A binder for TATA-box-binding protein from Sulfolobus acidocaldarius faces a mixed chemical surface. The site's strands expose valines, leucines and phenylalanines among threonines and asparagines, with charged residues nearby. The problem is to cover the greasy parts without stripping polar groups of water and leaving them unpaired.

Target sequence: MIPDEIPYKAVVNIENIVATVTLDQTLDLYAMERSVPNVEYDPDQFPGLIFRLESPKITSLIFKSGKMVVTGAKSTDELIKAVKRIIKTLKKYGMQLTGKPKIQIQNIVASANLHVIVNLDKAAFLLENNMYEPEQFPGLIYRMDEPRVVLLIFSSGKMVITGAKREDEVHKAVKKIFDKLVELDCVKPVEEEELEF

Starting minibinder, 68 residues: MRNYSPRERRRLRREAERLLQIFAETTREIFPGFSDYGIRVIARDDALSLGDHPDVAKIVEMVAELDR

A model of the two together, with the target as the first chain:
């Protein structure tokens, strides 16, 4: 009974979404460089044109194939709005864009707080598929097979999750690692009431 | 990257580092207190998520080799 009294109180936040966008048409990146402000295009360094928005801060890698990589959004809604804004800007500066964009989420970076203290040395000894080198990085790096994600676990009970393609995978991973750390006796309650709400 | 010429390998390495730099800049804005090592772990995963993207697939292969 006492081992099962550590409650699951995780707080999870989405921090970044990486998506691909397909326009089903080719793009003239030199024409874009000449006409669109705030773009970078040097094909000797990188085959894509780099286009940045500032509010919110979004980076787009735009390729002549009509495919784009969009990063910086913190929600699906923000991602959709950013894509619409990119397309509107390109049209404003003369690009002939006629197709509907197809958006696919490729990676989600999230943060979480388990609200427990984690014994990382013990966890590193007991968990499979991990690396813990505190002189190089203060977190334990854990590779979870299902869902297939990477977790950066800190002794404070805070963590980073990356590699998820859906938000439910983030929540599953956080719950799964919490339950595993409790089962392995790698956690203890936060001593004082560090409730901040 | 076994079948690429030395010239192609140098190009792909340059492109891979640029891709990683782009993701690292985004990650540092999210986690400004992280060491360069932690930033690179996340940036690498962002880049690797693009392995099926035909425009960057070779660059992503090189990303995978940089940290082996």
């Amino acid at each position: 009974m006492i081992p099962d009294e550590i409650p699951y109180k995780a707080v999870v936040n989405i921090e970044n979404i990486v998506a691909t966008v397909t326009l089903d048409q080719t793009l003239d990146l030199y024409a874009m460089e000449r006409s669109v402000p705030n773009v970078e295009y040097d094909p000797d360094q990188f085959p894509g044109l780099i286009f940045r928005l500032e509010s919110p801060k979004i980076t787009s890698l735009i390729f002549k194939s009509g495919k784009m990589v969009v990063t910086g959004a913190k929600s699906t809604d923000e991602l959709i709005k950013a894509v619409k804004r990119i397309i509107k800007t390109l049209k404003k500066y003369g690009m002939q864009l006629t197709g509907k964009p197809k958006i696919q989420i490729q990676n989600i970076v999230a943060s979480a707080n388990l609200h427990v203290i984690v014994n990382l040395d013990k966890a590193a000894f007991l968990l499979e598929n991990n690396m813990y080198e505190p002189e190089q990085f203060p977190g334990l790096i854990y590779r979870m097979d299902e869902p297939r994600v990477v977790l950066l676990i800190f002794s404070s009970g805070k963590m980073v999750i990356t590699g998820a393609k859906r938000e439910d995978e983030v929540h599953k991973a956080v719950k799964k690692i919490f339950d595993k750390l409790v089962e392995l006796d790698c956690v203890k309650p936060v001593e004082e009431e560090e409730l901040e709400f | 990257m076994r079948n690429y010429s030395p010239r192609e390998r140098r190009r792909l390495r340059r492109e891979a580092e640029r891709l990683l730099q782009i993701f690292a800049e985004t990650t540092r804005e999210i986690f400004p207190g992280f060491s360069d090592y932690g930033i690179r772990v996340i940036a690498r995963d962002d880049a690797l998520s693009l392995g099926d993207h035909p425009d960057v697939a070779k660059i992503v292969e090189m990303v995978a080799e940089l940290d082996r």

All structures here are computed, and each mutation's effect is inferred from a prediction rather than measured. Each mutant is made from, and compared with, the best binder so far, called the reference.

## Mutant 1: Asp45

The starting binder has no reliable placement on the target, so its Asp45 has no assignable contacts. Is serine in place of Asp45 predicted to be neutral for binding?

Result: No, it is predicted to be beneficial, and this mutant becomes the reference. Ser45, in helix 2, hydrogen-bonds to target Asn107 and Thr162 and rests against the latter. A small hydroxyl probably suits this polar patch better than a carboxylate, which is costly to bury.

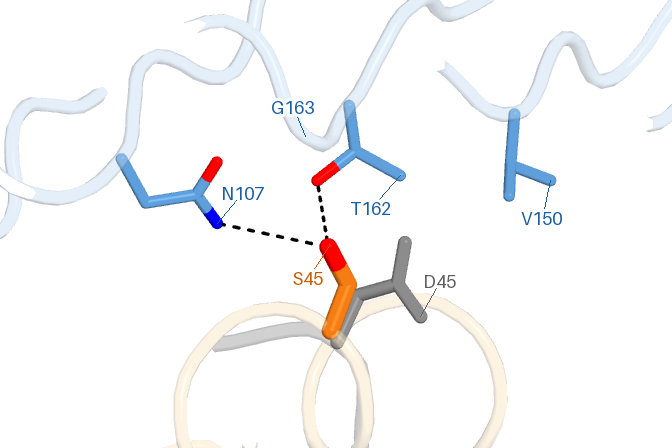
Serine (orange) in place of Asp45 (gray), with target Asn107, Val150, Thr162 and Gly163 (blue). Dashes in these pictures mark polar contacts in a single prediction; the text follows the consensus of the predictions, so the two can differ.

## Mutant 2: Asp46

Binder Asp46, in helix 2, touches target Val18 and hydrogen-bonds to Asn107. Assume histidine in place of Asp46. Is binding predicted to drop?

Result: Yes, probably, so the reference stands. Histidine keeps both contacts and adds target Asn16 and Val109, but binder Arg44 now lies near target Arg143. That repulsion may offset the gains.

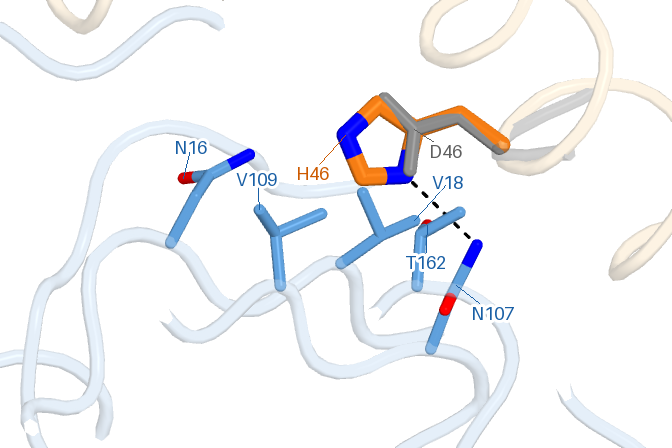
Histidine in place of Asp46, with target Asn16, Val18, Asn107 and Val109.

## Mutant 3: Leu19

Binder Leu19, in helix 1, lies against target Phe46. You need predicted binding at least as good as the reference's. Does phenylalanine in place of Leu19 clear that bar?

Result: Yes, and surpasses it, so the mutation is carried forward. The ring reaches both Phe46 and Leu61 of the target, likely filling this hydrophobic patch more completely. Binder Leu50 also meets target Val18.

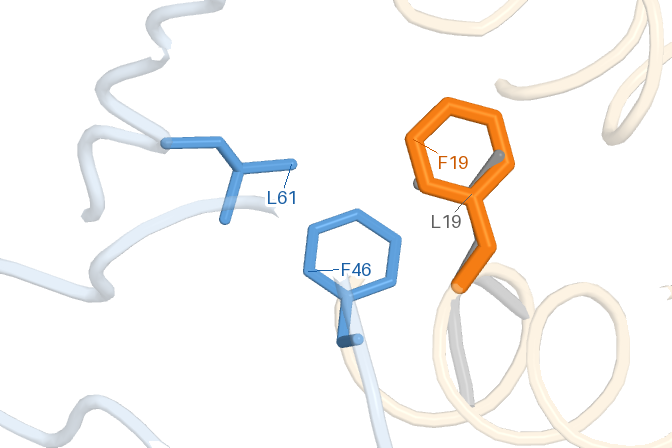
Phenylalanine in place of Leu19, with target Phe46 and Leu61.

## Mutant 4: Glu15

Binder Glu15, in helix 1, touches target Pro47. True or false: tyrosine in place of Glu15 changes predicted binding very little.

Result: Probably false; predicted binding seems to deteriorate, and glutamate stays. Tyrosine covers target Gln45, Phe46 and Pro47 and hydrogen-bonds to the Pro43 backbone. However, binder Arg14, Tyr37 and Ile59 lose contacts, suggesting that the ring fits at their expense.

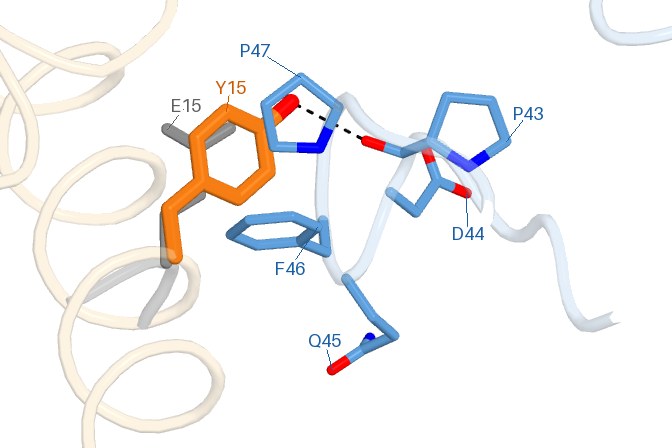
Tyrosine in place of Glu15, with target Pro43, Gln45, Phe46 and Pro47.

## Mutant 5: Ser35

Ser35, in a binder loop, hydrogen-bonds to the backbone of target Gln136. With isoleucine in place of Ser35, would predicted binding suffer?

Result: Yes, severely, and serine stays. The binder can no longer be placed with confidence. Isoleucine has no hydroxyl to make that bond, and its branching may strain the loop.

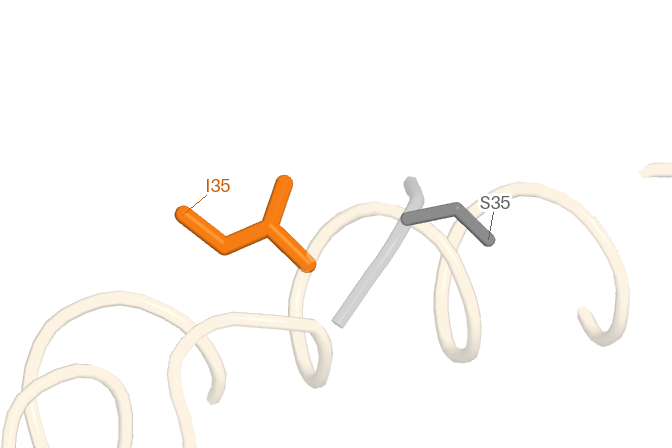
Isoleucine in place of Ser35, with the old binder overlaid on the new pose.

## Mutant 6: Asp55

Asp55, in another binder loop, touches target Phe63 and hydrogen-bonds to Ser65. Does leucine in place of Asp55 give better predicted affinity than the reference has?

Result: No, far poorer predicted affinity, so it is dropped. No dependable binding arrangement emerges. Leucine resembles aspartate in shape, which suggests that the missing charge or hydrogen bond matters.

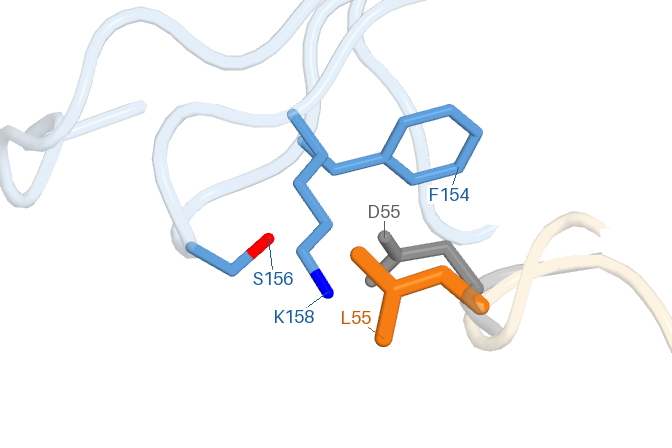
Leucine in place of Asp55, old binder overlaid on the new pose, with target Phe154, Ser156 and Lys158.

## Mutant 7: Asp55

Binder Asp55 still meets target Phe63 and Ser65. Is glutamine in place of Asp55 expected to be neutral for binding?

Result: No, it is predicted to be highly detrimental and is discarded. The binder's placement is again uncertain. Glutamine can hydrogen-bond but is longer and uncharged, so polarity alone appears insufficient.

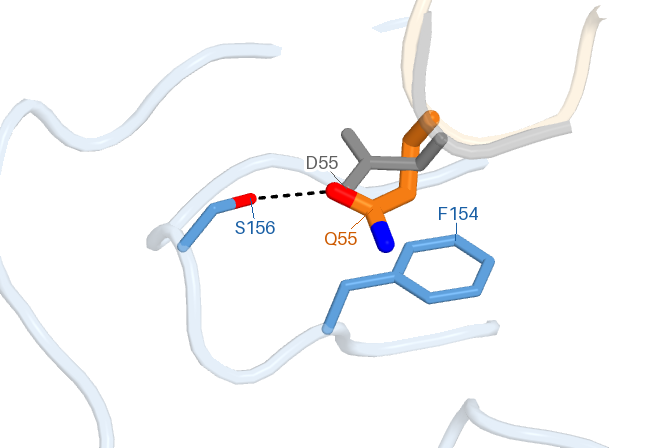
Glutamine in place of Asp55, old binder overlaid on the new pose, with target Phe154 and Ser156.

## Mutant 8: Asp55

Assume tyrosine in place of Asp55, the binder residue beside target Phe63 and Ser65. Is binding predicted to drop?

Result: Yes, sharply, and the reference stands. The modelled binder finds no convincing position. An aromatic ring apparently cannot stand in for the compact carboxylate, even next to a phenylalanine.

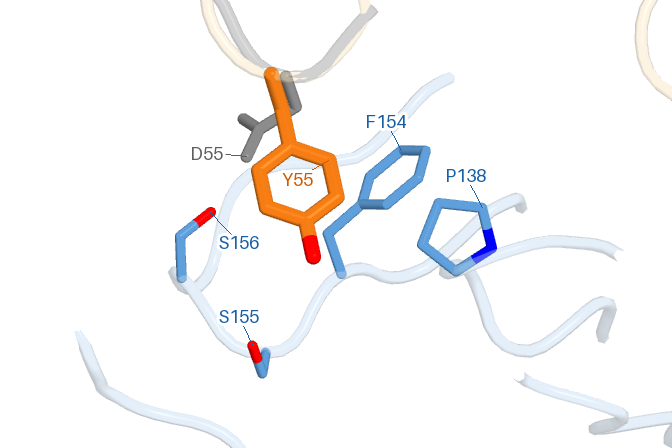
Tyrosine in place of Asp55, old binder overlaid on the new pose, with target Pro138, Phe154, Ser155 and Ser156.

## Mutant 9: Tyr37

Binder Tyr37, in helix 2, lies against target Gln136, Phe137 and Ile141. You need to at least match the reference's predicted binding. Does isoleucine in place of Tyr37 manage that?

Result: Yes, and far surpasses it, becoming the new reference. Isoleucine keeps target Gln136 and Phe137 but gives up Ile141, while binder Phe31 gains contact with target Glu15. A smaller hydrophobic side chain may let this region settle better, though the contacts hardly explain so large a gain.

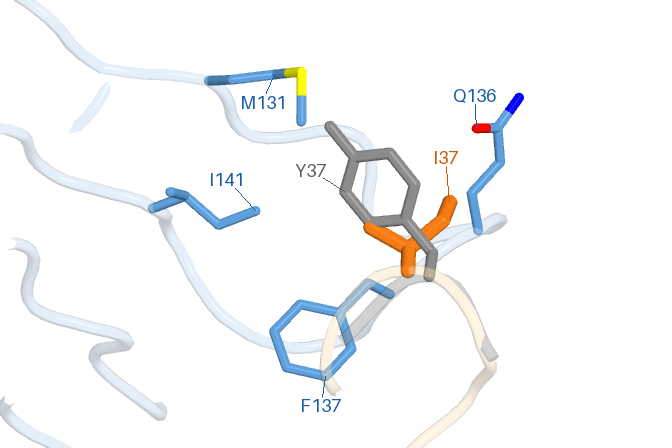
Isoleucine in place of Tyr37, with target Met131, Gln136, Phe137 and Ile141.

## Mutant 10: Val56

Val56, in a binder loop, touches target Phe63. True or false: tryptophan in place of Val56 leaves predicted binding nearly unchanged.

Result: False; predicted binding deteriorates, and valine stays. Tryptophan spreads over target Thr20, Phe63, Lys67 and Val69. Although hydrogen bonds appear elsewhere, binder His53 loses target Thr20 and binder Leu50 loses target Val18. The large ring probably displaces its neighbors.

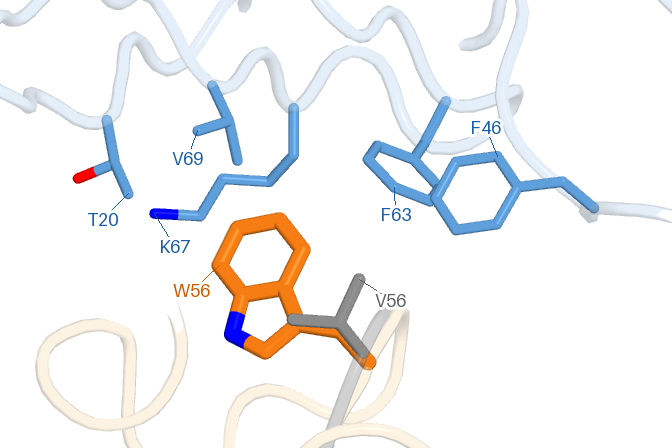
Tryptophan in place of Val56, with target Thr20, Phe63, Lys67 and Val69.

## Mutant 11: Arg18

Binder Arg18, in helix 1, forms a salt bridge with target Glu40 and touches Phe46, but sits near the target's like-charged Arg52. With valine in place of Arg18, would predicted binding suffer?

Result: Yes, it would, so arginine stays. Valine retains only target Phe46, and binder Phe31 loses target Glu15. The salt bridge seems worth more than relief from the repulsion.

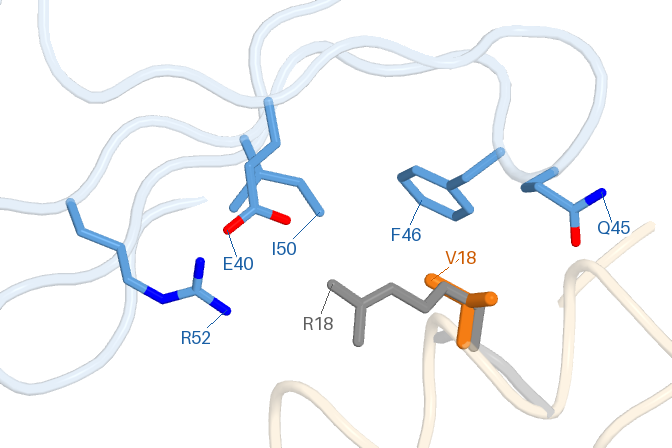
Valine in place of Arg18, with target Glu40, Phe46 and Arg52.

## Mutant 12: Asp55

The reference now carries Ile37, and its Asp55 still contacts target Phe63 and Ser65. Does tyrosine in place of Asp55 give better predicted affinity in this background?

Result: No, poorer predicted affinity, and aspartate stays. The binder docks differently, with tyrosine against target Phe154 and Lys158 and hydrogen-bonded to the Met159 backbone. This suggests that aspartate helps set the binder's orientation.

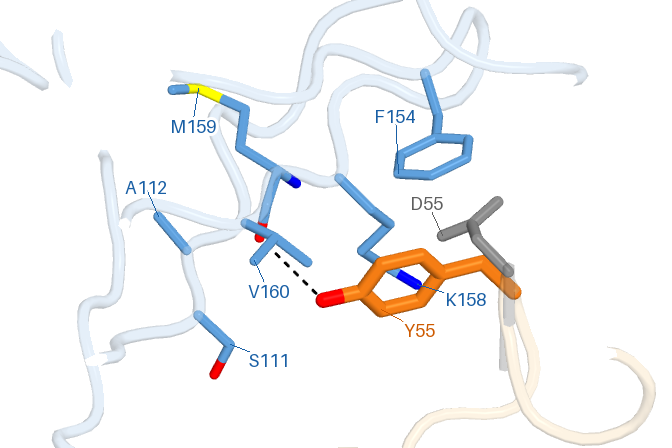
Tyrosine in place of Asp55, old binder overlaid on the new pose, with target Phe154, Lys158 and Met159.

## Mutant 13: Asp46

Binder Asp46 rests on target Val18 and hydrogen-bonds to Asn107. Is methionine in place of Asp46 neutral for predicted binding?

Result: No, it is probably detrimental and is not kept. Methionine touches target Val18 and Val109 but forfeits the side-chain hydrogen bond, and new contacts elsewhere apparently do not compensate. Since histidine keeps that bond without helping, aspartate's charge or size may also count.

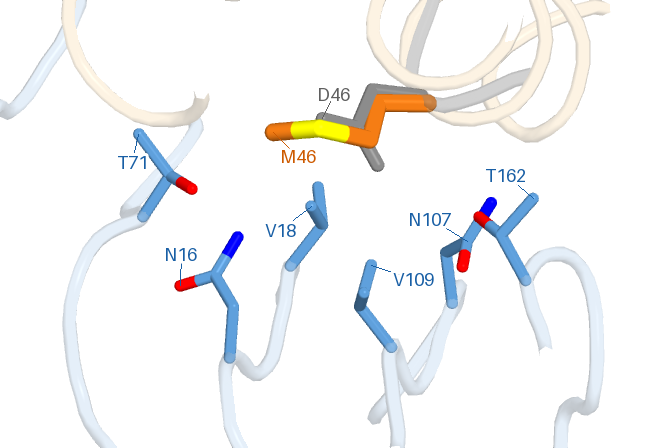
Methionine in place of Asp46, with target Val18, Asn107 and Val109.

## Mutant 14: Ser35

Assume methionine in place of Ser35, the binder's link to the backbone of target Gln136. Is binding predicted to fall?

Result: Yes, steeply, so the reference stands. As with isoleucine, no trustworthy placement remains. Methionine is unbranched, so the lost hydroxyl or added bulk is a likelier shared cause than branching.

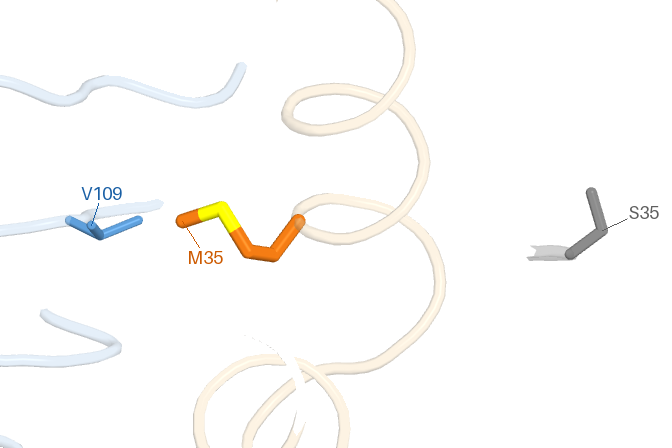
Methionine in place of Ser35, old binder overlaid on the new pose, with target Val109.

## Mutant 15: Arg11

Binder Arg11, in helix 1, makes no consistent contact with the target. You need predicted binding no weaker than the reference's. Does phenylalanine in place of Arg11 qualify?

Result: No, it falls short and is set aside. Phenylalanine makes no lasting contact either, yet the binder sits differently. Direct contacts do not explain this outcome.

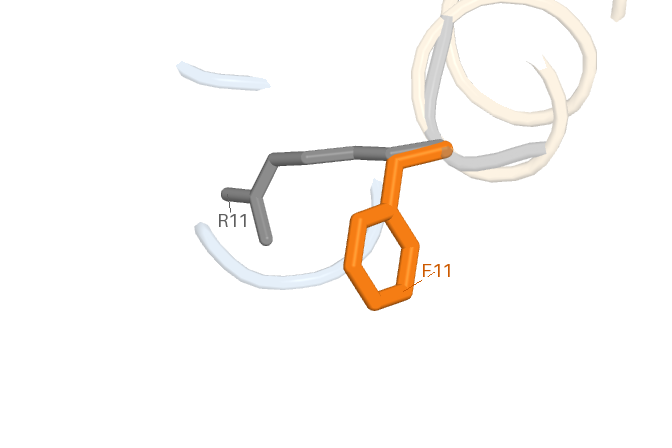
Phenylalanine in place of Arg11, with the old binder overlaid on the new pose.

## Mutant 16: Pro54

Pro54, in a binder loop, leans on target Lys67. True or false: glutamine in place of Pro54 has little effect on predicted binding.

Result: False; predicted binding deteriorates greatly, and proline stays. Glutamine still touches target Lys67, but binder Phe31 loses target Glu15, and binder Ser45 loses its hydrogen bond to the backbone of target Gly163. Proline's rigidity may hold the loop in a shape that supports distant contacts.

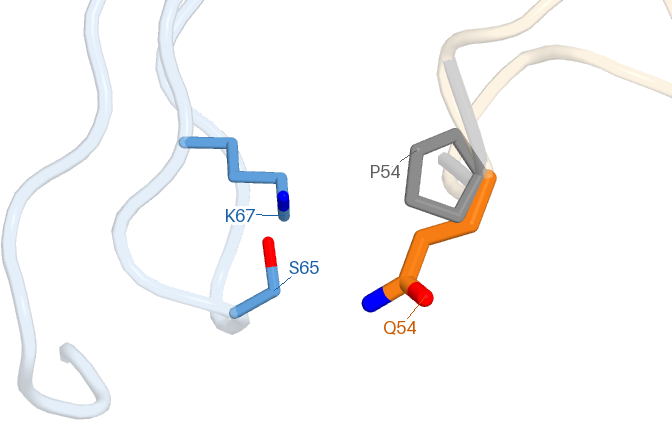
Glutamine in place of Pro54, with target Ser65 and Lys67.

## Mutant 17: Ile30

Binder Ile30, in helix 1, touches target Glu15 and Asn16. With tryptophan in place of Ile30, is binding expected to suffer?

Result: Yes, it is, and isoleucine stays. Tryptophan meets target Asn16, Gly72 and Lys74. Binder Thr26 gains target Thr71, but binder Phe23 and Glu29 lose packing against target Val69 and Lys57, respectively. The added bulk may nudge the helix aside.

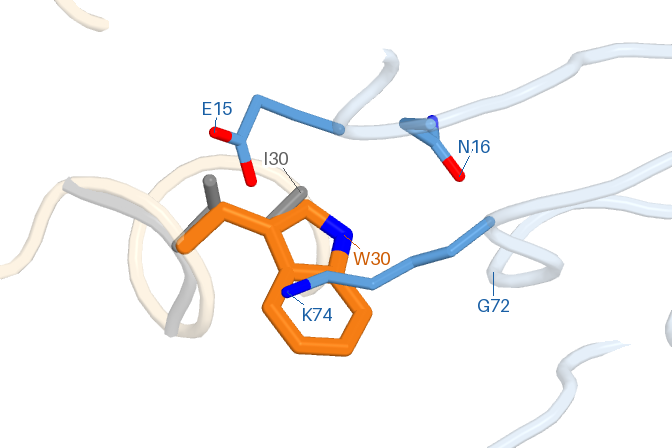
Tryptophan in place of Ile30, with target Glu15, Asn16, Gly72 and Lys74.

## Mutant 18: Asp46

Binder Asp46 spans target Val18 and Asn107. Does serine in place of Asp46 improve predicted affinity over the reference?

Result: No, predicted affinity is far poorer, and aspartate stays. Serine hydrogen-bonds to target Asn107 but misses Val18, while binder Ser45 loses its bonds to target Asn107 and Gly163. Histidine and methionine both keep the Val18 contact and do less evident harm, so reaching that valine may steady the helix.

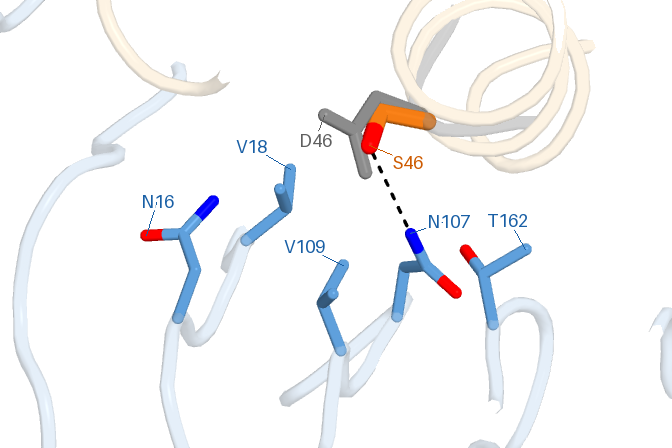
Serine in place of Asp46, with target Val18, Asn107 and Thr162.

## Mutant 19: Glu25

Binder Glu25, in helix 1, forms a salt bridge with target Arg52. Is glutamine in place of Glu25 a neutral change for predicted binding?

Result: No, it is predicted to be detrimental, so glutamate stays. Glutamine keeps just a hydrogen bond to target Arg52, and binder Glu29 loses its salt bridge and packing with target Lys57. With size nearly unchanged, the missing charge is the likely cause.

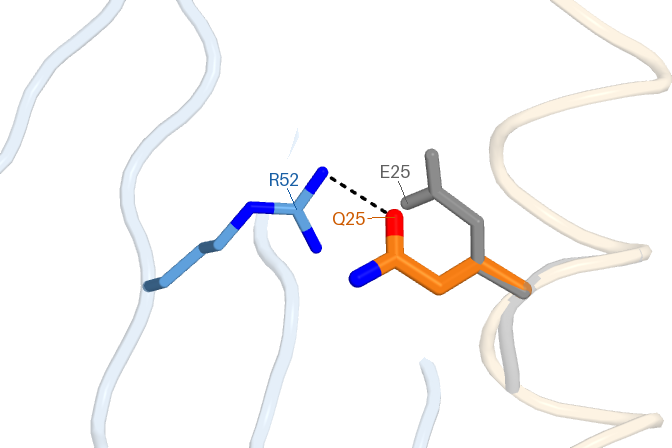
Glutamine in place of Glu25, with target Arg52.

## What the target wants

The best design overall is mutant 9, with serine in place of Asp45, phenylalanine in place of Leu19 and isoleucine in place of Tyr37. Its interface is confidently modelled, and its predicted binding is far better than the starting binder's.

Final sequence: MRNYSPRERRRLRREAERFLQIFAETTREIFPGFSDIGIRVIARSDALSLGDHPDVAKIVEMVAELDR

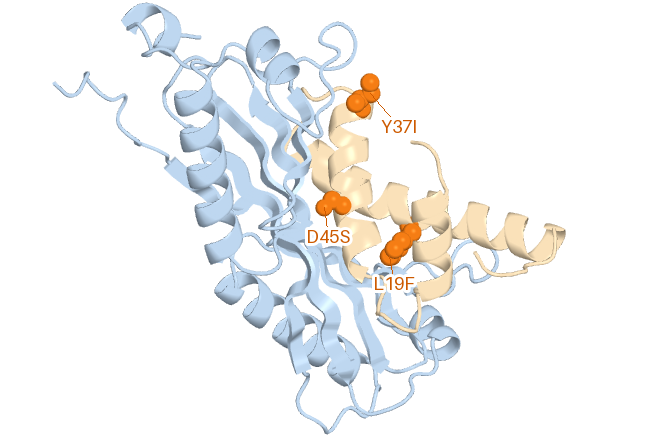
The final complex, with the target pale blue, the binder pale orange and the mutated side chains as orange spheres.

The predictions favor hydrophobic side chains sized to their patches: phenylalanine at binder position 19 against target Phe46 and Leu61, and isoleucine at 37 against target Gln136 and Phe137. They also favor short polar side chains at particular spots: serine at 45 for target Asn107 and Thr162, aspartate at 46 for target Val18 and Asn107, serine at 35 for the target's Gln136 backbone, and aspartate at 55 for target Ser65, with proline at 54 beside it. Binder Arg18 and Glu25 supply opposite charges for target Glu40 and Arg52.

The predictions argue against removing those charges, replacing binder Ser35, Pro54 or Asp55, or shortening Asp46. They also disfavor large aromatic rings at binder positions 11, 30, 56 and probably 15. Extra contacts at one residue are a poor guide when others are lost across the interface.